# Designing a minibinder against a Priestia DNA transfer protein

Target sequence: MSKKVEKAINSNEIVSATFNPFDYVISENDAREVAREIVITTINEDKLDFWYNAQISLLESLILYVKYEHPKDANLNKVKQLLDEHGDTRSSMDALFDELSTEHPAFSAYTIVKKSPDPVINHILVGLENTLANIHSTPVL

Starting binder sequence: SEAEEILDAFLDQTNPELVASYEEAERTGKPVKASRVLTMKDGSTRRFLEIAKLIGPGLYEVVLLDFTGGKAFSYFLRVVDN

Predicted starting complex, target first:
């Protein structure tokens, strides 16, 4: 017999609320999932090239950074702020993560980005800044 | 309402995938996390991240996250025989 999903009988619905997507980040894998969804939303396609995958990795590392280092202020606006403050050069962005222990989830996530040559990282930094500029501002809290 | 239109589209357009996803979640004990693209009544498309958690036998608390709009839509859904 086939099965289906339907609205639960006699349940009250909880309908729309504003949200902070970082509230759904519990594990490191959650950070990558949220980062992926943010980037996919802006490009409106499921197939990712090297550059968008690199942006996802940088965004994942920034999400993990703010969740662990600024848990009461962890939202997309804080990520945009860090990118504005440190995104001019790789050395500024590298410095942000180099102060973390090697066991820190954000340090591990950033390693993939950090290994890139300067022209590649500079393209990733500009690319992510452009990607996030296209996203509707999410109400923070 | 917007929440009702989204739920109707969600159930109508993704149901076979939902059954598979929710049965896997019951087997593994892990929540469902899946990207869903829905066609609205006006023909526009909207993308949601689904997070669904088993809360009782065949019963799921489901949140659809709209990153573009900054909204979350929550529902209680059930797997039933057709």

The target is a type IV secretory system conjugative DNA transfer family protein from Priestia, possibly a single domain of it. The 82-residue binder starts with its fourth strand paired to the target's N-terminal strand and its helix alongside. Its sheet covers target F19, Y24 and the helix bearing D30, V34 and E37.

All structures and binding outcomes here are computed, not measured. Each variant makes replacements in the incumbent, the best binder so far, and is compared with it.

## 1. K33F + G58D

What happens with K33F + G58D?

Result: The pair is predicted to improve binding and is carried forward. Binder position 33, on the first strand, trades a salt bridge with target D30 for packing against Y24 and V34, a plausible home for an aromatic ring. Binder loop position 58 makes no lasting contact either way, though neither replacement is tested alone.

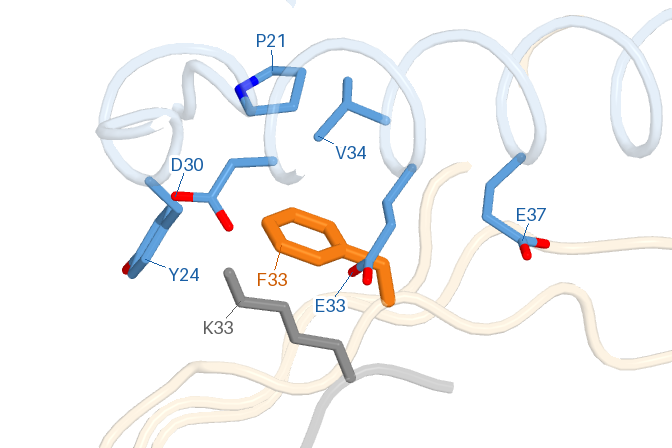
K33F beside target Y24, D30 and V34, with the old side chain gray, the new one orange and target residues blue. Throughout, dashed lines are the polar contacts of just the one model drawn; the text counts only contacts that most of the models share.

## 2. Y60M + T68K

How does Y60M + T68K fare?

Result: This variant is predicted to be advantageous and becomes the incumbent. On the binder's third strand, M60 reaches target V5, where tyrosine made no stable contact. Binder loop position 68 loses a backbone hydrogen bond to target H136, while binder R78 gains a salt bridge with target E6. The added contacts may outweigh the loss.

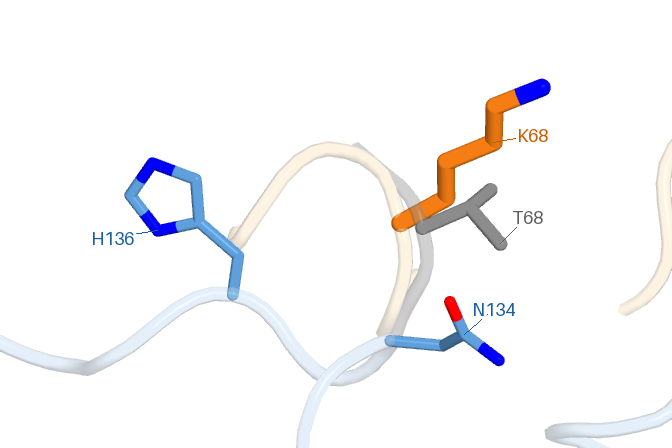
T68K with target N134 and H136.

## 3. V19T + R47Y

What follows from V19T + R47Y?

Result: Binding is predicted to be greatly impaired. On the binder's second strand, Y47 cannot reproduce arginine's salt bridge with target D46, and also loses I40 packing and the N44 hydrogen bond. In the binder's helix, the more polar T19 keeps target K3 but loses K4.

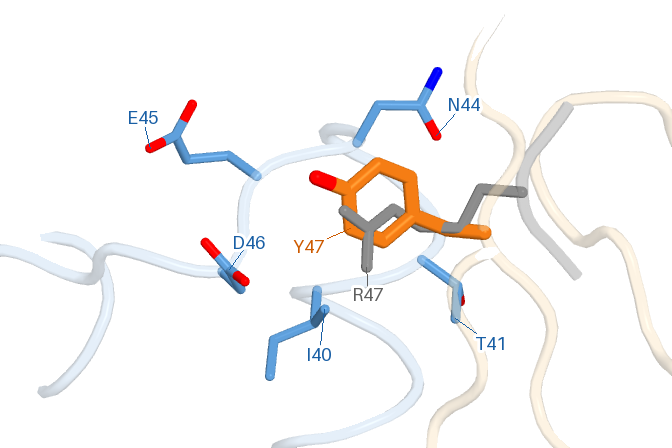
R47Y with target I40, T41, N44 and D46.

## 4. V37T + G70M

What does V37T + G70M do?

Result: It is predicted to be damaging. Binder strand position 37 loses a marginal contact with target N44. On the binder's fourth strand, M70 adds packing on target F19 and T138, but binder P31 and F33 lose target Y24 and V34, respectively. The added bulk may shift the sheet.

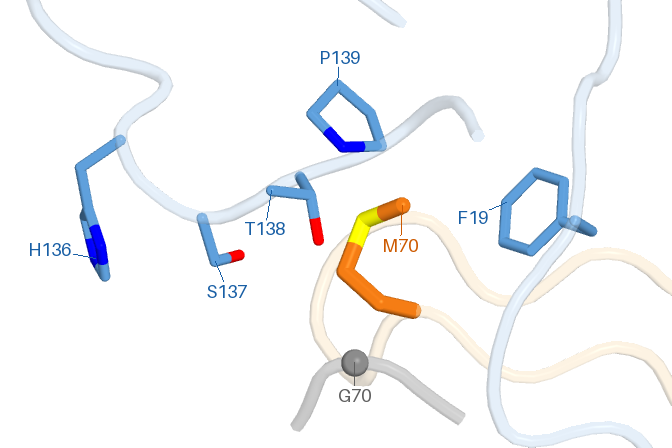
G70M with target F19, H136 and T138.

## 5. L65I + F73L

How does L65I + F73L compare?

Result: These replacements are predicted to impair binding severely. Binder position 65, on the third strand, loses target F19, and position 73, on the fourth, loses target V15. Both remain hydrophobic, suggesting that shape and reach matter too.

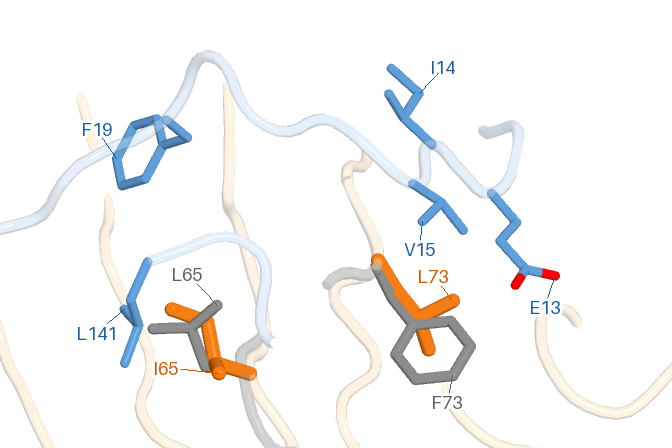
L65I + F73L with target I14, V15, F19 and L141.

## 6. F67V + N82L

What is the effect of F67V + N82L?

Result: The variant is predicted to be highly damaging. In the binder's loop, V67 keeps target T41, I135 and the H136 backbone bond but no longer reaches I38. The binder's terminal L82 keeps its contacts and adds target K4, making the smaller side chain at 67 the likelier cause.

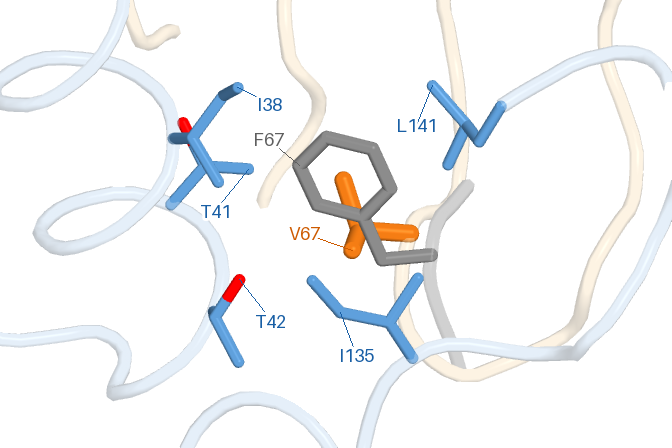
F67V with target I38, T41 and I135.

## 7. L65P + F76V

Where does L65P + F76V lead?

Result: Binding is predicted to be sharply impaired. Yet binder P65 still meets target F19, and V76, on the fourth strand, keeps its backbone bond to target A8. These contacts explain little; proline, lacking an amide hydrogen, may disturb the binder's third strand.

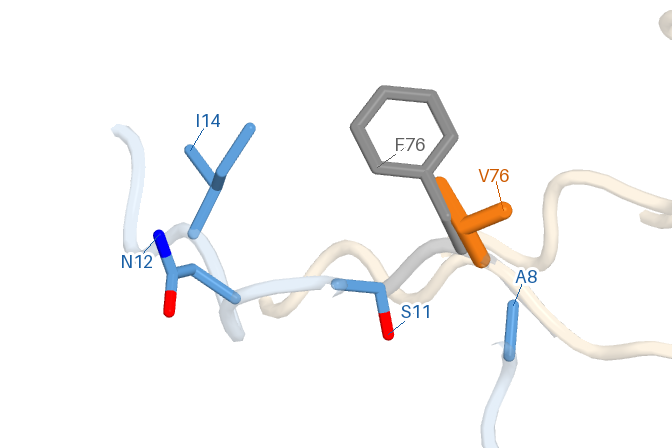
F76V with target A8 and S11.

## 8. R47Q + G69H

What comes of R47Q + G69H?

Result: The pair is predicted to impair binding. Shorter and uncharged, binder Q47 retains only packing on target N44, losing I40, T41 and the D46 salt bridge. Binder loop position 69 merely grazes target H136 before and after, so losing arginine probably matters more.

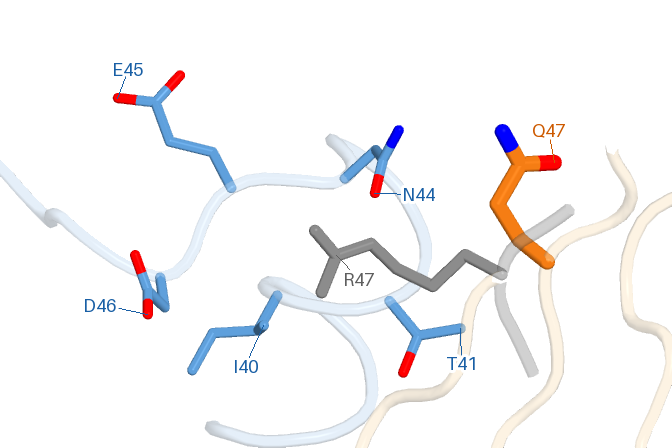
R47Q with target I40, T41, N44 and D46.

## 9. N15E + P31F

How does N15E + P31F turn out?

Result: It is predicted to be strongly damaging. Binder helix residue E15 preserves the contacts with target K4 and V5, and loop residue F31 still rests on target Y24. Neighboring binder L11 and V19 lose target E6 and K4, respectively, but the contacts leave the size of the drop unexplained.

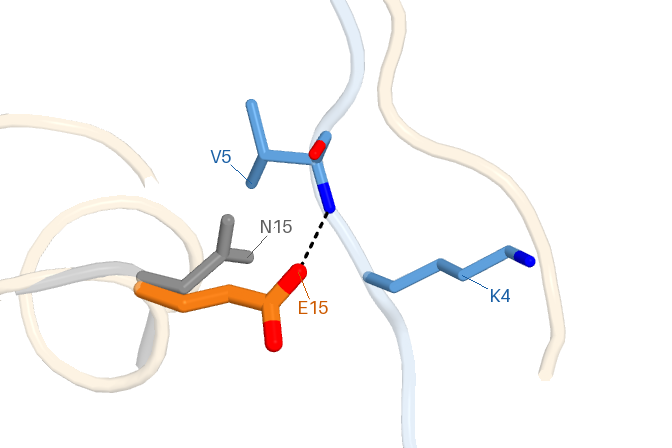
N15E with target K4 and V5.

## 10. F67H + N82Y

What happens with F67H + N82Y?

Result: These replacements are predicted to impair binding greatly. Binder H67 keeps target I38 and I135 and adds L141, but loses T41 and the H136 backbone bond. A polar ring may suit this hydrophobic patch poorly. Binder Y82 retains the terminal contacts and adds target K4.

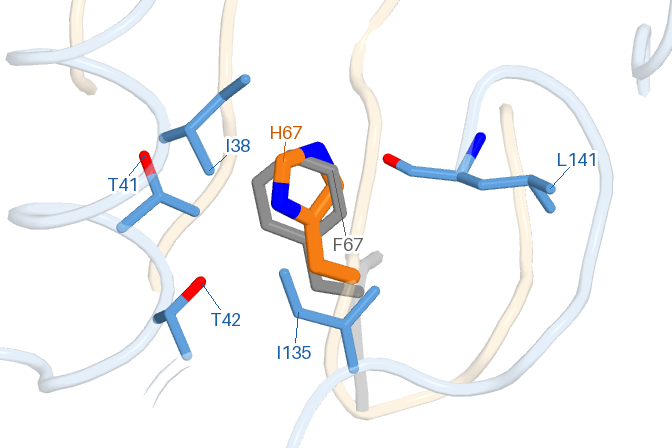
F67H with target I38, T41, I135 and L141.

## 11. K30Q + F76P

How does K30Q + F76P fare?

Result: The variant is predicted to improve binding, and both replacements join the incumbent. Binder loop position 30 gives up a salt bridge with target D30, while binder F33 gains packing on target V25 and D30. Binder P76 keeps target S11 and the A8 backbone bond, which its carbonyl can still accept. Proline might steady this strand edge, though its contribution is not isolated.

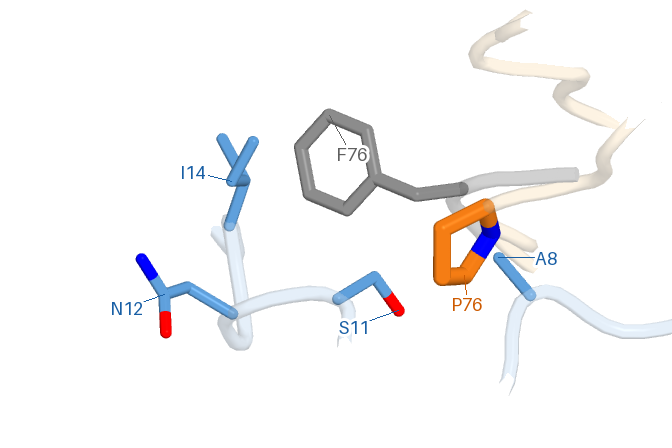
F76P with target A8 and S11.

## 12. N15Q + F33I

What does N15Q + F33I do?

Result: It is predicted to be severely damaging. Binder F33 spans target Y24, V25, D30, E33 and V34, whereas I33 holds only V34, suggesting this surface suits a broad ring. Binder Q15 keeps its hydrogen bond to target V5 but loses K4 packing.

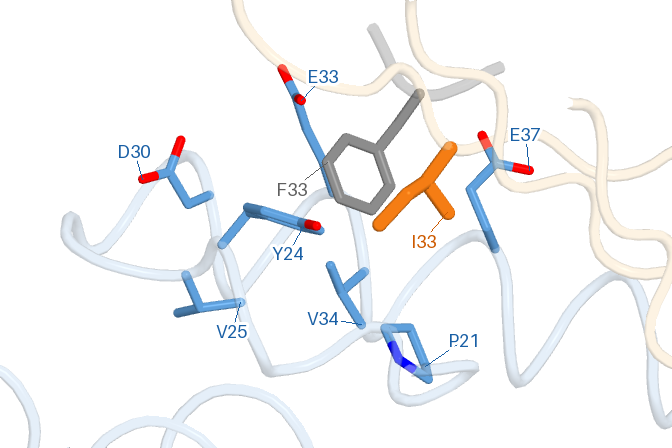
F33I with target Y24, V25, D30, E33 and V34.

## 13. E61G + V63I

What follows from E61G + V63I?

Result: Binding is predicted to be heavily impaired. On the binder's third strand, position 61 stays marginal at the interface, and I63 adds target A17 to F19. Elsewhere, binder R47 loses the salt bridge it makes with target E37 in this incumbent. Glycine may loosen the sheet, or isoleucine may crowd it.

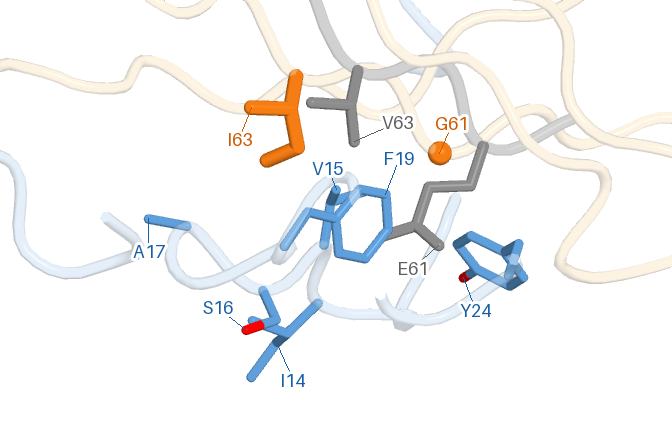
V63I and E61G with target I14, A17, F19 and Y24.

## 14. R47H + A72G

How does R47H + A72G compare?

Result: The pair is predicted to be damaging. Binder H47 only brushes target E37 and T41, losing the salt bridge and I40 packing. On the binder's fourth strand, G72 keeps its backbone bond to target V140 but lacks the methyl group that met F19 and L141.

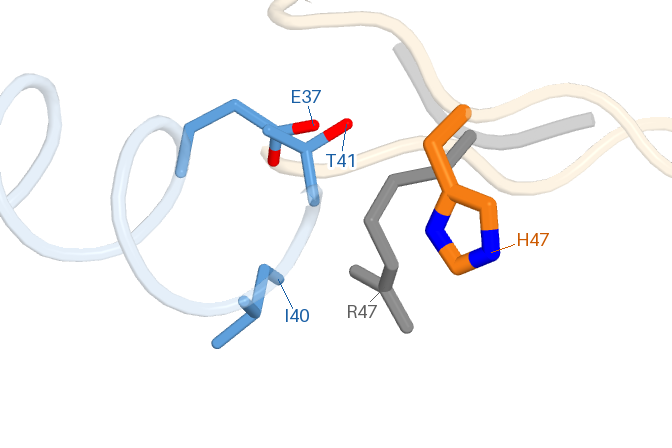
R47H with target E37, I40 and T41.

## 15. L59M + G70I

What comes of L59M + G70I?

Result: This variant is predicted to impair binding substantially. M59, on the binder's third strand, gains packing on target A8. Binder I70 meets target T138 but loses glycine's backbone bond to V140. As with methionine at 70, a side chain may obstruct close approach.

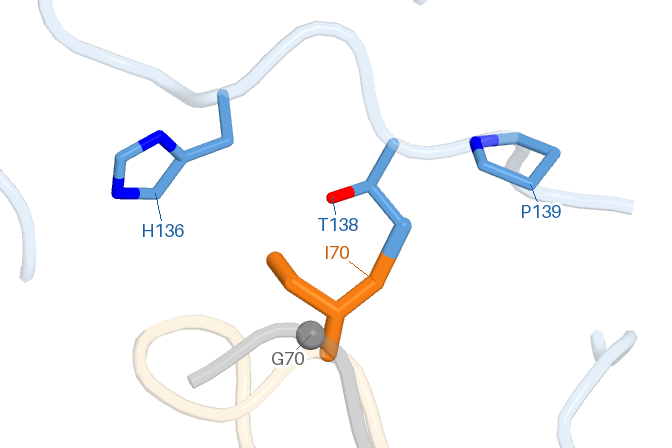
G70I with target H136, T138 and P139.

## 16. L59F + V80T

What is the effect of L59F + V80T?

Result: The pair is predicted to be tolerated, with about the same outcome, so the incumbent stays. Binder F59 gains packing on target A8. On the binder's fourth strand, T80 loses packing on target K4 but keeps the backbone bond to it and the E6 contact. Threonine's valine-like shape probably preserves the strand pairing.

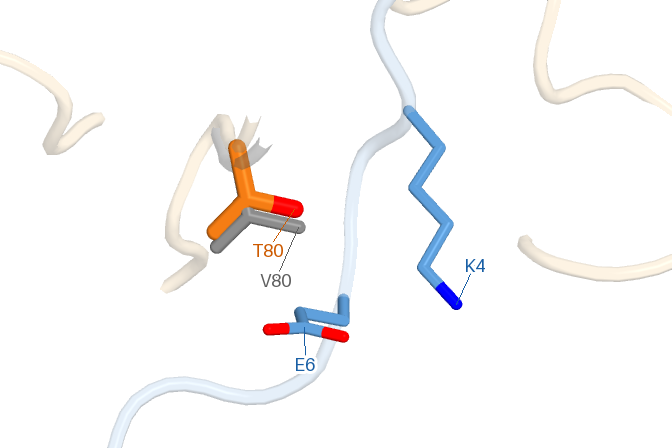
V80T with target K4 and E6.

## The best design

Variant 11 is the overall best, carrying K30Q + K33F + G58D + Y60M + T68K + F76P. It is predicted to improve binding greatly over the start, with a confidently modelled interface.

Final binder sequence: SEAEEILDAFLDQTNPELVASYEEAERTGQPVFASRVLTMKDGSTRRFLEIAKLIGPDLMEVVLLDFKGGKAFSYPLRVVDN

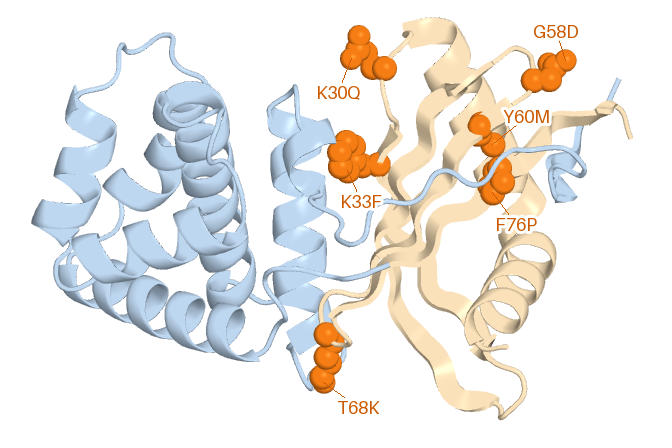
The final complex, with the target pale blue, the binder pale orange and side chains that differ from the start as orange spheres.

## What this target wants

The predictions favor a binder strand whose positions 76, 78, 80 and 82 pair with the backbone of target A8, E6, K4 and S2. Alongside it, they favor hydrophobic binder L11, L18 and M60 around target V5, with N15 hydrogen-bonding to that residue's backbone.

Across the binder's sheet, they favor phenylalanine at 33 over target Y24 and V34, leucine at 65 against target F19, and phenylalanine at 67 against target I38 and I135. Position 47 appears to need arginine's length and charge to reach target E37 or D46. Small binder residues G70 and A72 fit against the backbone of target V140.

The predictions argue against smaller or more polar side chains at binder 33 and 67, loss of R47, bulk at 70, and changes to N15 or L65. Because replacements come in pairs, each of these single-position preferences remains an inference.